# Reading the interface between a minibinder and a YopX family protein

The starting design was a 94-residue minibinder that laid its β-strands and loops against a YopX family protein from Paenibacillus.

Target sequence: MIDIKFRGKRLDNGEWVFGDIWQHNGRVDIVDHRAQSHPVDHETVGQYVNYYGLEFYDGDIMLIACDCDSGYGCTHNDGIYTVVWNKETAGYALKSQSNGRLYPLDEYGEENMHVAGNIHDNPELLQPQGENKLG

Starting binder sequence: QHYKAKGFSAKLVKIVDSSGKRVHYRLTINYQGRIIIIFLLPNGKLWVRQKISASTLARLLKKLGMDVTEDNGILTLKAPDDKGRQRRYRYRDQ

Predicted structure:
């Protein structure tokens, strides 16, 4: 069964609201479970996704952390990704923060995927790090 | 939860997904204006966004008063799990 719902940040207070999307008169509202309509910032709107029990939204930041042995294991794809819509596959994908490439959701397995935040609340997770050494 | 030492501070934040079922922690250290971001994952992995050796990270965490040991490039941190119980998280030199 498909759960269809969205989130958006309310224009009046900046807090997240969840529910049905209503696009009208050049604006976007989220209608909550009490049938109250809240105008939201359209740039923050994201659709709910359930991927094998892992629940997240479009625009979430996903940490990929492989459980394999680090000696000769497959840790080179671990890192920070964002959930985006891939128009060419008509599906959600993971956009790598380090190289900008799109990876399908099934690339890493849901057990290695951890919702770390979202692009609206946690932009610091996406900042480029030219040098990360501590001196 | 906040940790402090001279010249740096840290904040531990519990992260819960929208279902309420998947829980992990983010530890953010501000060291002299540089930000180190660490995730304590449900599988016992300590993931660090920045390039840092296990020995250097262990020294920083010890200065913050955290229960950490390092041996032969393997850092072990004792910190809460999703139910508030202490568990071990490991970080290996890359």
């Amino acid at each position: 069964m498909i759960d269809i719902k969205f989130r958006g940040k309310r224009l009046d207070n900046g807090e997240w609201v969840f529910g049905d999307i209503w696009q009208h008169n050049g604006r976007v509202d989220i209608v909550d479970h009490r049938a109250q309509s809240h105008p939201v910032d359209h740039e923050t709107v994201g659709q709910y996704v359930n991927y094998y029990g892992l629940e997240f939204y479009d625009g979430d930041i996903m940490l990929i952390a492989c459980d394999c042995d680090s000696g000769y294991g497959c840790t080179h794809n671990d890192g920070i990704y964002t959930v985006v819509w891939n128009k060419e596959t008509a599906g959600y994908a993971l956009k790598s923060q380090s190289n900008g490439r799109l990876y399908p959701l099934d690339e890493y397995g849901e057990e290695n995927m951890h919702v770390a935040g979202n692009i609206h609340d946690n932009p610091e997770l996406l900042q480029p790090q030219g040098e990360n050494k501590l001196g | 939860q906040h940790y402090k030492a001279k010249g740096f501070s840290a904040k531990l934040v519990k992260i819960v997904d929208s279902s309420g079922k998947r829980v992990h922690y983010r530890l953010t250290i501000n060291y002299q204006g540089r930000i180190i971001i660490i995730f304590l994952l449900p599988n016992g992995k300590l993931w660090v966004r920045q390039k840092i050796s296990a020995s250097t990270l262990a020294r920083l965490l010890k200065k913050l008063g955290m229960d950490v040991t390092e041996d032969n490039g393997i850092l072990t941190l004792k910190a809460p799990d999703d139910k508030g119980r202490q568990r071990r998280y490991r970080y290996r030199d890359q």

Binder F39, L41 and W47 gathered around target L63, while binder K45 formed a salt bridge with target D78. One binder loop reached target L54 and E55, and another followed the target's C-terminal tail. All structures and outcomes here were predicted, not measured, and real binding may differ.

Each round mutated the binder and compared it with the reference, the best design up to that point.

## 1. L41G

Binder L41, on the third strand, rested against target L63 and H114. Changing it to glycine was predicted to be strongly deleterious. No reliable binding pose remained, probably because removing the side chain left a gap in the hydrophobic contact.

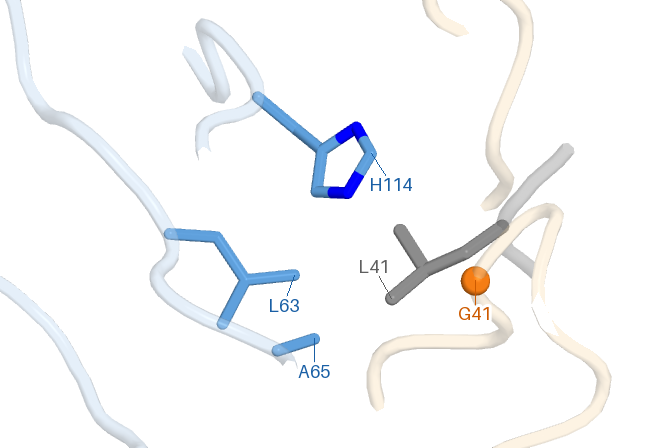
L41G near target L63, A65 and H114, with the old side chain in gray, the new in orange and target residues in blue. Dashes in these pictures mark polar contacts in a single prediction; the text counts only contacts that most of the models share.

## 2. R22Y+R49V

Both arginines lay in loops and hydrogen-bonded to the target backbone, R22 at E110 and R49 at L125 and Q127. Computed binding went down sharply. The binder could not be placed confidently; lost hydrogen bonds may explain this, but neither mutation was tested alone.

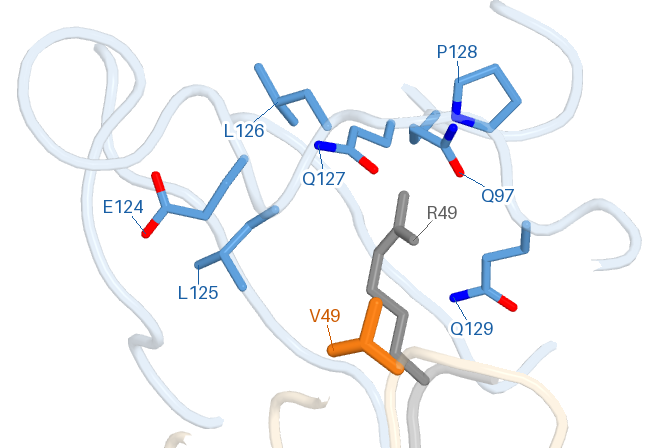
R49V beside target L125, Q127 and Q129.

## 3. R49K

Besides its backbone bonds, binder R49 touched target Q129. Lysine was predicted to be beneficial and entered the reference. It kept the bond to target Q127 and lay against L125. A slimmer cation may fit this stretch better, though the contacts gave no clear reason.

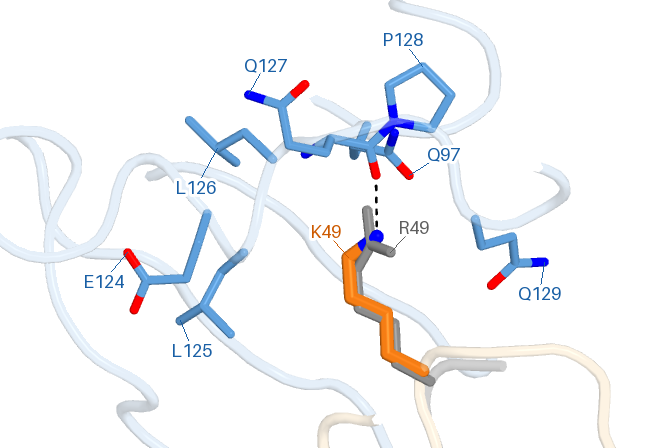
R49K along the target segment from E124 to Q129.

## 4. K49E

This mutation reversed the charge of the lysine contacting target L125 and Q127. Computed binding went down, and K49 stayed. Glutamate touched target I80 instead, and binder Y31 and T56 lost target L134. A carboxylate cannot donate hydrogen bonds to backbone carbonyls, which plausibly loosened the hold on the tail.

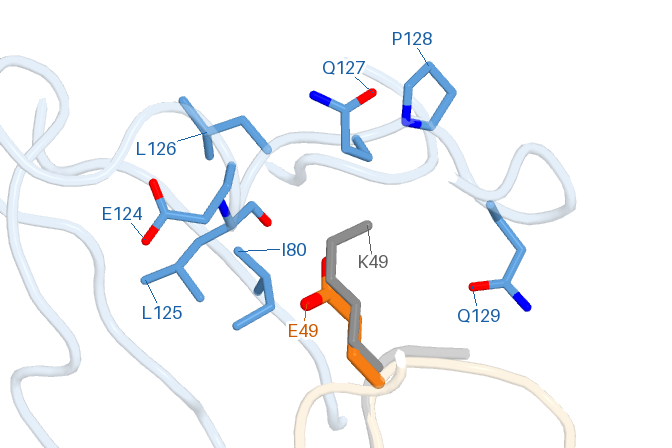
K49E with target I80, L125 and Q127.

## 5. L41Q+N43G+K51R

Binder L41 covered target L63 and H114, whereas loop residues N43 and K51 only grazed the target, around C66 and at Q129 respectively. The combination was predicted to be highly deleterious, with no dependable pose. A polar amide at a hydrophobic site was a likely cause, although the other mutations may have contributed.

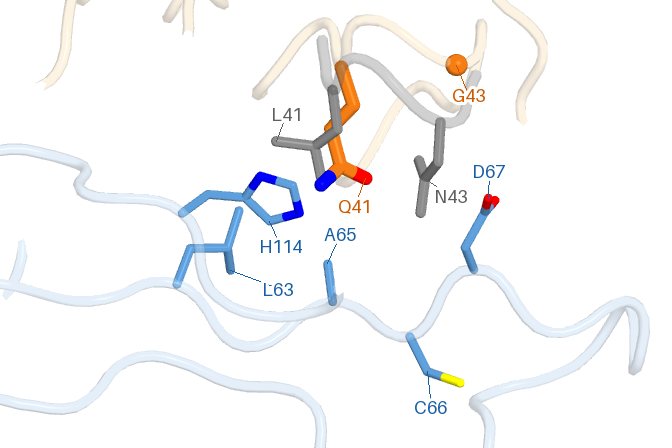
L41Q and N43G near target L63, C66, D67 and H114.

## 6. R22N+Q50R

Binder R22 touched target L54 and bonded to the backbone of E110 and M113; binder Q50, in the other contact loop, met target N132. Computed binding went up, and both mutations were carried forward.

N22 bonded to the backbone of target E55 and touched V115, while R50 bonded to the backbone of target E131. Binder S18 gained a hydrogen bond to target R7, although binder H24 and P42 lost target H114. The shorter asparagine may have let its loop settle differently.

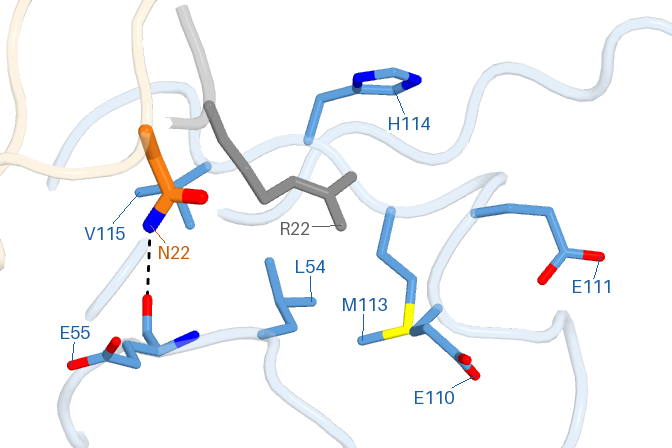
R22N among target L54, E55, E110 and V115.

## 7. L41W+R50K

Binder L41 sat on target L63 and H114, and R50 held the backbone of target E131. Replacing both lowered computed binding greatly. Tryptophan additionally reached target V115 and A116, but lysine lost the backbone bond, and binder S18 and S19 lost target Y57 and E55. Excess bulk, the missing bond or both could have been responsible.

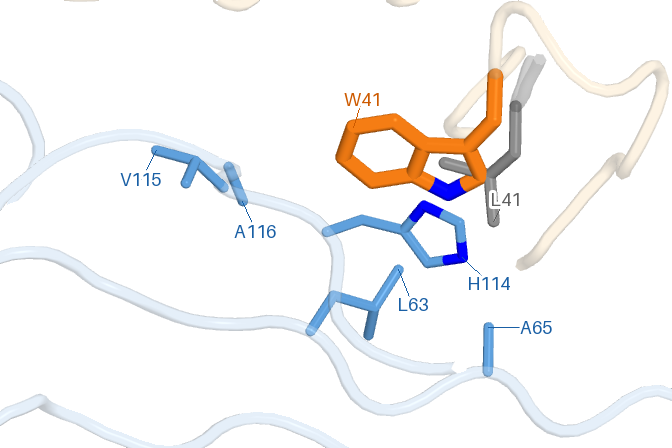
L41W against target L63, H114, V115 and A116.

## 8. D17H+R50K

Binder loop residue D17 touched target V115 and lay near the similarly charged D60; binder R50 bonded to target E131. This pair was predicted to be strongly deleterious. The pose shifted: H17 bonded to the backbone of target E55, but binder S18 lost target R7, F18 and Y57. K50 again made only glancing contact, so histidine could not be singled out.

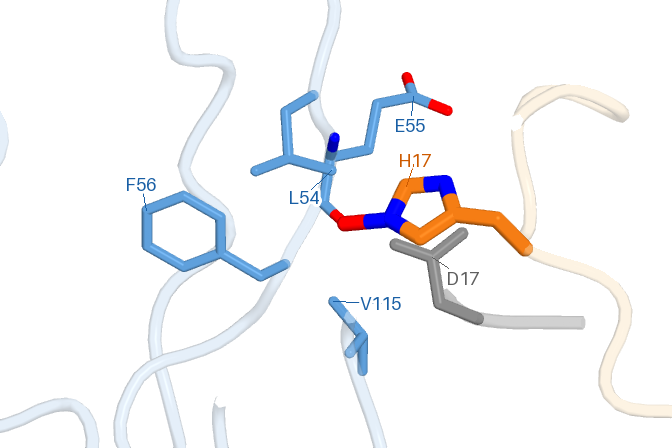
D17H near target L54, E55 and V115, with the old binder overlaid on the new pose.

## 9. N22R

Binder N22, which contacted target E55 and V115, reverted to arginine. Computed binding fell, so asparagine remained. Contacts with target L54, E110 and H114 returned, while binder D17 lost target V115 and binder S18 lost target R7. This single mutation isolated a predicted advantage for asparagine, perhaps through the arrangement of the surrounding loop.

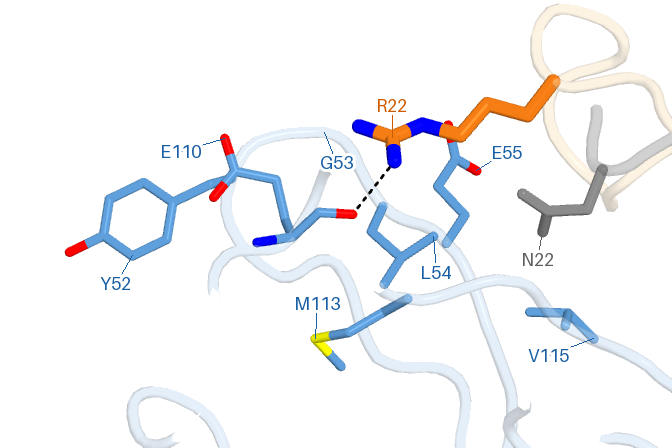
N22R with target L54, E55, E110 and V115.

## 10. N22T+K49T

Both binder residues bonded to the target backbone, N22 at E55 and K49 now at L125 and Q127. With two threonines, computed binding dropped steeply. In a shifted pose, T22 had no consistent partner and T49 merely brushed the tail. Short, branched side chains probably could not reach the same backbone groups.

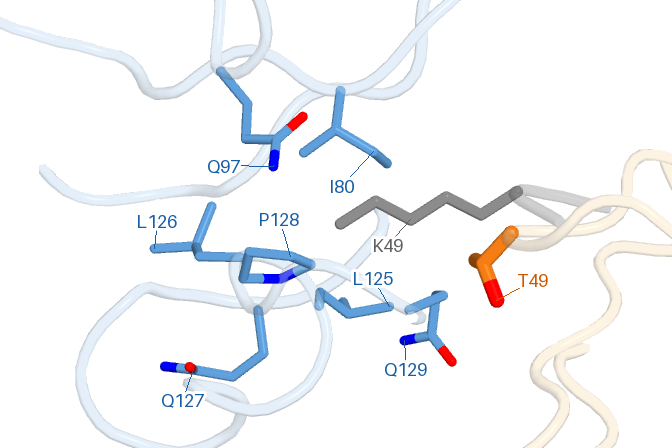
K49T beside target L125, Q127 and Q129.

## 11. W47F+L60V

Binder W47, on the fourth strand, covered target L63, G79 and I80; binder L60, in the helix, skimmed target L134. The mutations were predicted to be very deleterious. F47 traded target I80 for D78, V60 met target L134, and binder S18 and S19 lost earlier contacts. The smaller ring may have filled its site poorly, but its effect was not isolated.

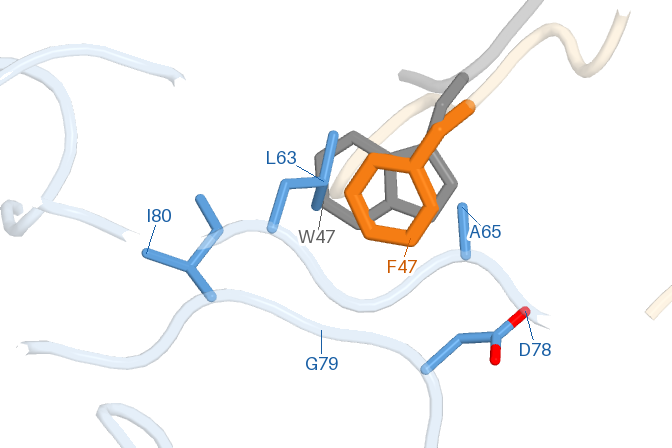
W47F over target L63, D78, G79 and I80.

## 12. K21R

Binder loop residue K21 formed a salt bridge with target E55. Arginine sent computed binding far down. It bonded to the backbone of target G53 instead, and binder S18 lost target R7 and F18. Conserving charge apparently did not conserve the loop's geometry.

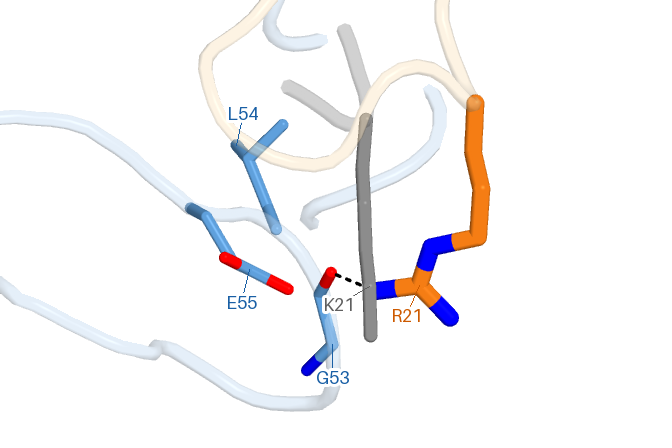
K21R near target G53, L54 and E55, with the old binder overlaid on the new pose.

## 13. S18P+N43R+R50Q

Binder S18 contacted target R7, F18 and Y57, N43 grazed target A65, D67 and H114, and R50 bonded to target E131. These three loop mutations were predicted to be beneficial and became the reference.

The pose shifted, with P18 nestled against target E55, F56, Y57 and V115. R43 formed a salt bridge with target D67 and Q50 touched target Q129, while binder K21 lost its bridge. Proline's rigid, nonpolar ring and the new charge pair were both plausible contributors.

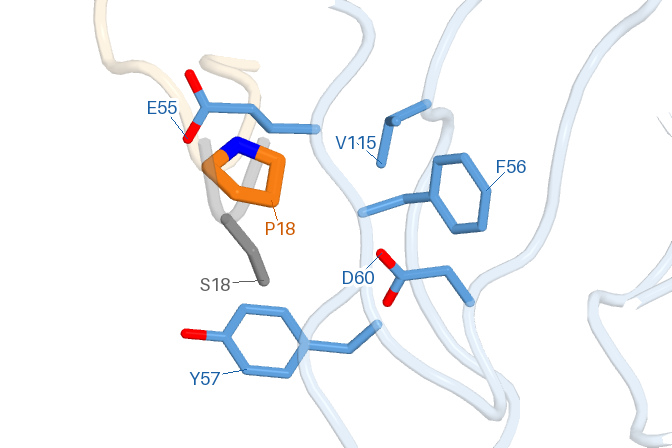
S18P against target E55, F56, Y57 and V115, with the old binder overlaid on the new pose.

## 14. D17I+R43Y

Binder D17 touched target V115, and R43 paired with target D67. Computed binding went down markedly on replacing them. I17 moved to target E55, while Y43 hydrogen-bonded to target H114 and the A65 backbone. These contacts perhaps failed to offset losing the salt bridge and the packing on target V115.

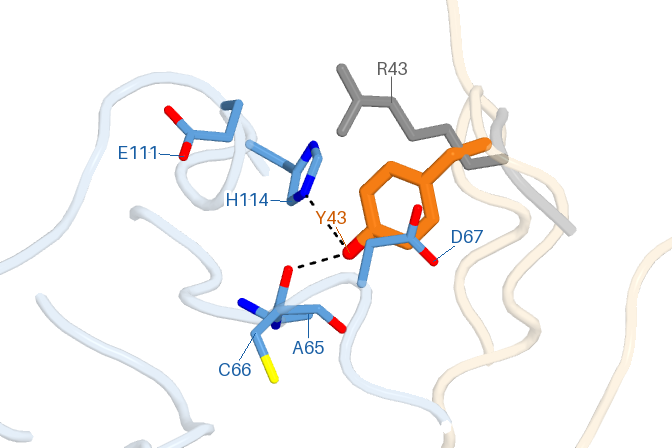
R43Y among target A65, D67 and H114.

## 15. S19E+I36L

Binder loop residue S19 lay against target E55, and I36, on the third strand, scarcely reached target L134. The pair was predicted to be highly deleterious. L36 gained contact with target L134, and E19 bridged to target K5 but sat close to E55. Charge repulsion may have mattered, as may the departure of binder D17 and P18 from target V115.

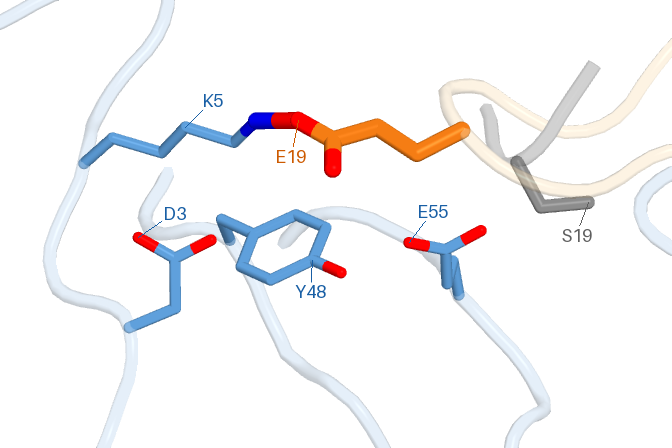
S19E with target D3, K5, Y48 and E55.

## 16. R26D+W47H+Q50Y

Binder R26, on the second strand, bonded to the backbone of target A116; W47 covered the target's L63 patch, and Q50 touched target Q129. Computed binding plunged, and no credible pose emerged. A smaller, more polar ring at 47 and the loss of a hydrogen-bond donor at 26 were reasonable but inseparable explanations.

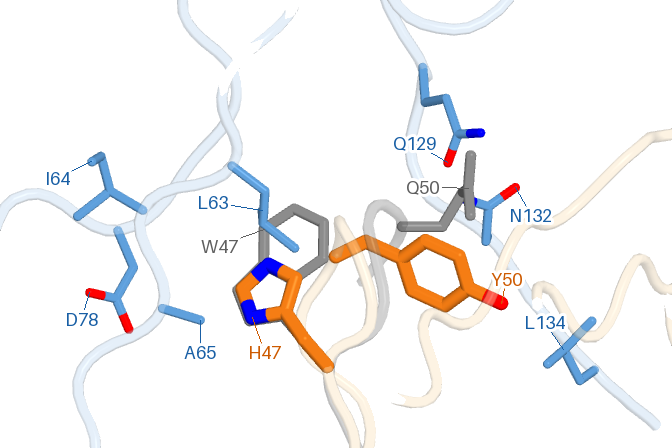
W47H and Q50Y near target L63, D78, Q129 and N132.

## 17. P42T

Binder loop residue P42 leaned on target H114. Threonine was predicted to be deleterious and was not kept. It found no lasting partner, and binder P18 lost target V115, despite new contacts elsewhere. Proline probably both shaped the turn and supplied a packing surface.

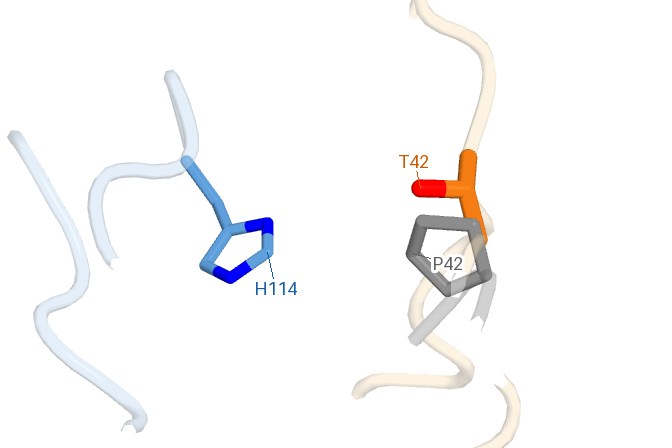
P42T beside target H114.

## The final design and what the target favors

The best design came from round 13 and ranked far above the start in predicted binding. It carried S18P+R22N+N43R+R49K, position 50 having returned to glutamine.

Final binder sequence: QHYKAKGFSAKLVKIVDPSGKNVHYRLTINYQGRIIIIFLLPRGKLWVKQKISASTLARLLKKLGMDVTEDNGILTLKAPDDKGRQRRYRYRDQ

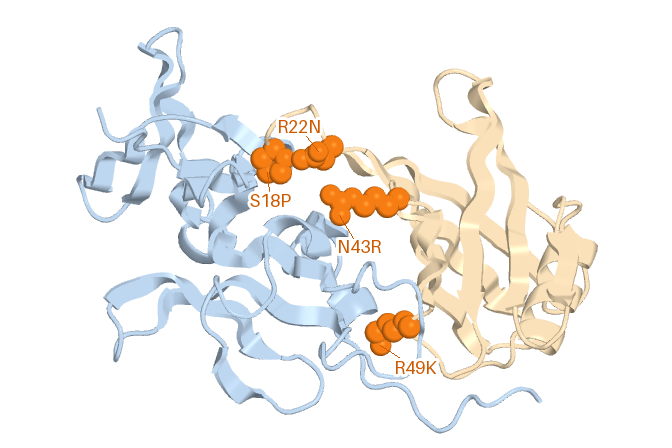
The final complex, with the target pale blue, the binder pale orange and side chains that differ from the start as orange spheres.

The predictions favored a hydrophobic center, with binder F39, L41 and W47 around target L63. Beside it, they favored proline at binder 42 against target H114 and lysine at binder 49 along the tail's backbone. Asparagine outperformed arginine at binder 22, although it had no steady contact in the final pose. The best design also set binder P18 against target F56 and Y57, and the cations R43 and K45 against target D67 and D78, though none of these was tested alone.

The predictions argued against removing the side chain at binder 41, putting an acid at 49, or treating lysine and arginine as interchangeable. Less certainly, because mutations came together, they disfavored polar or oversized residues at 41, smaller rings at 47, short branched residues at 49, and an acid at 19 facing target E55.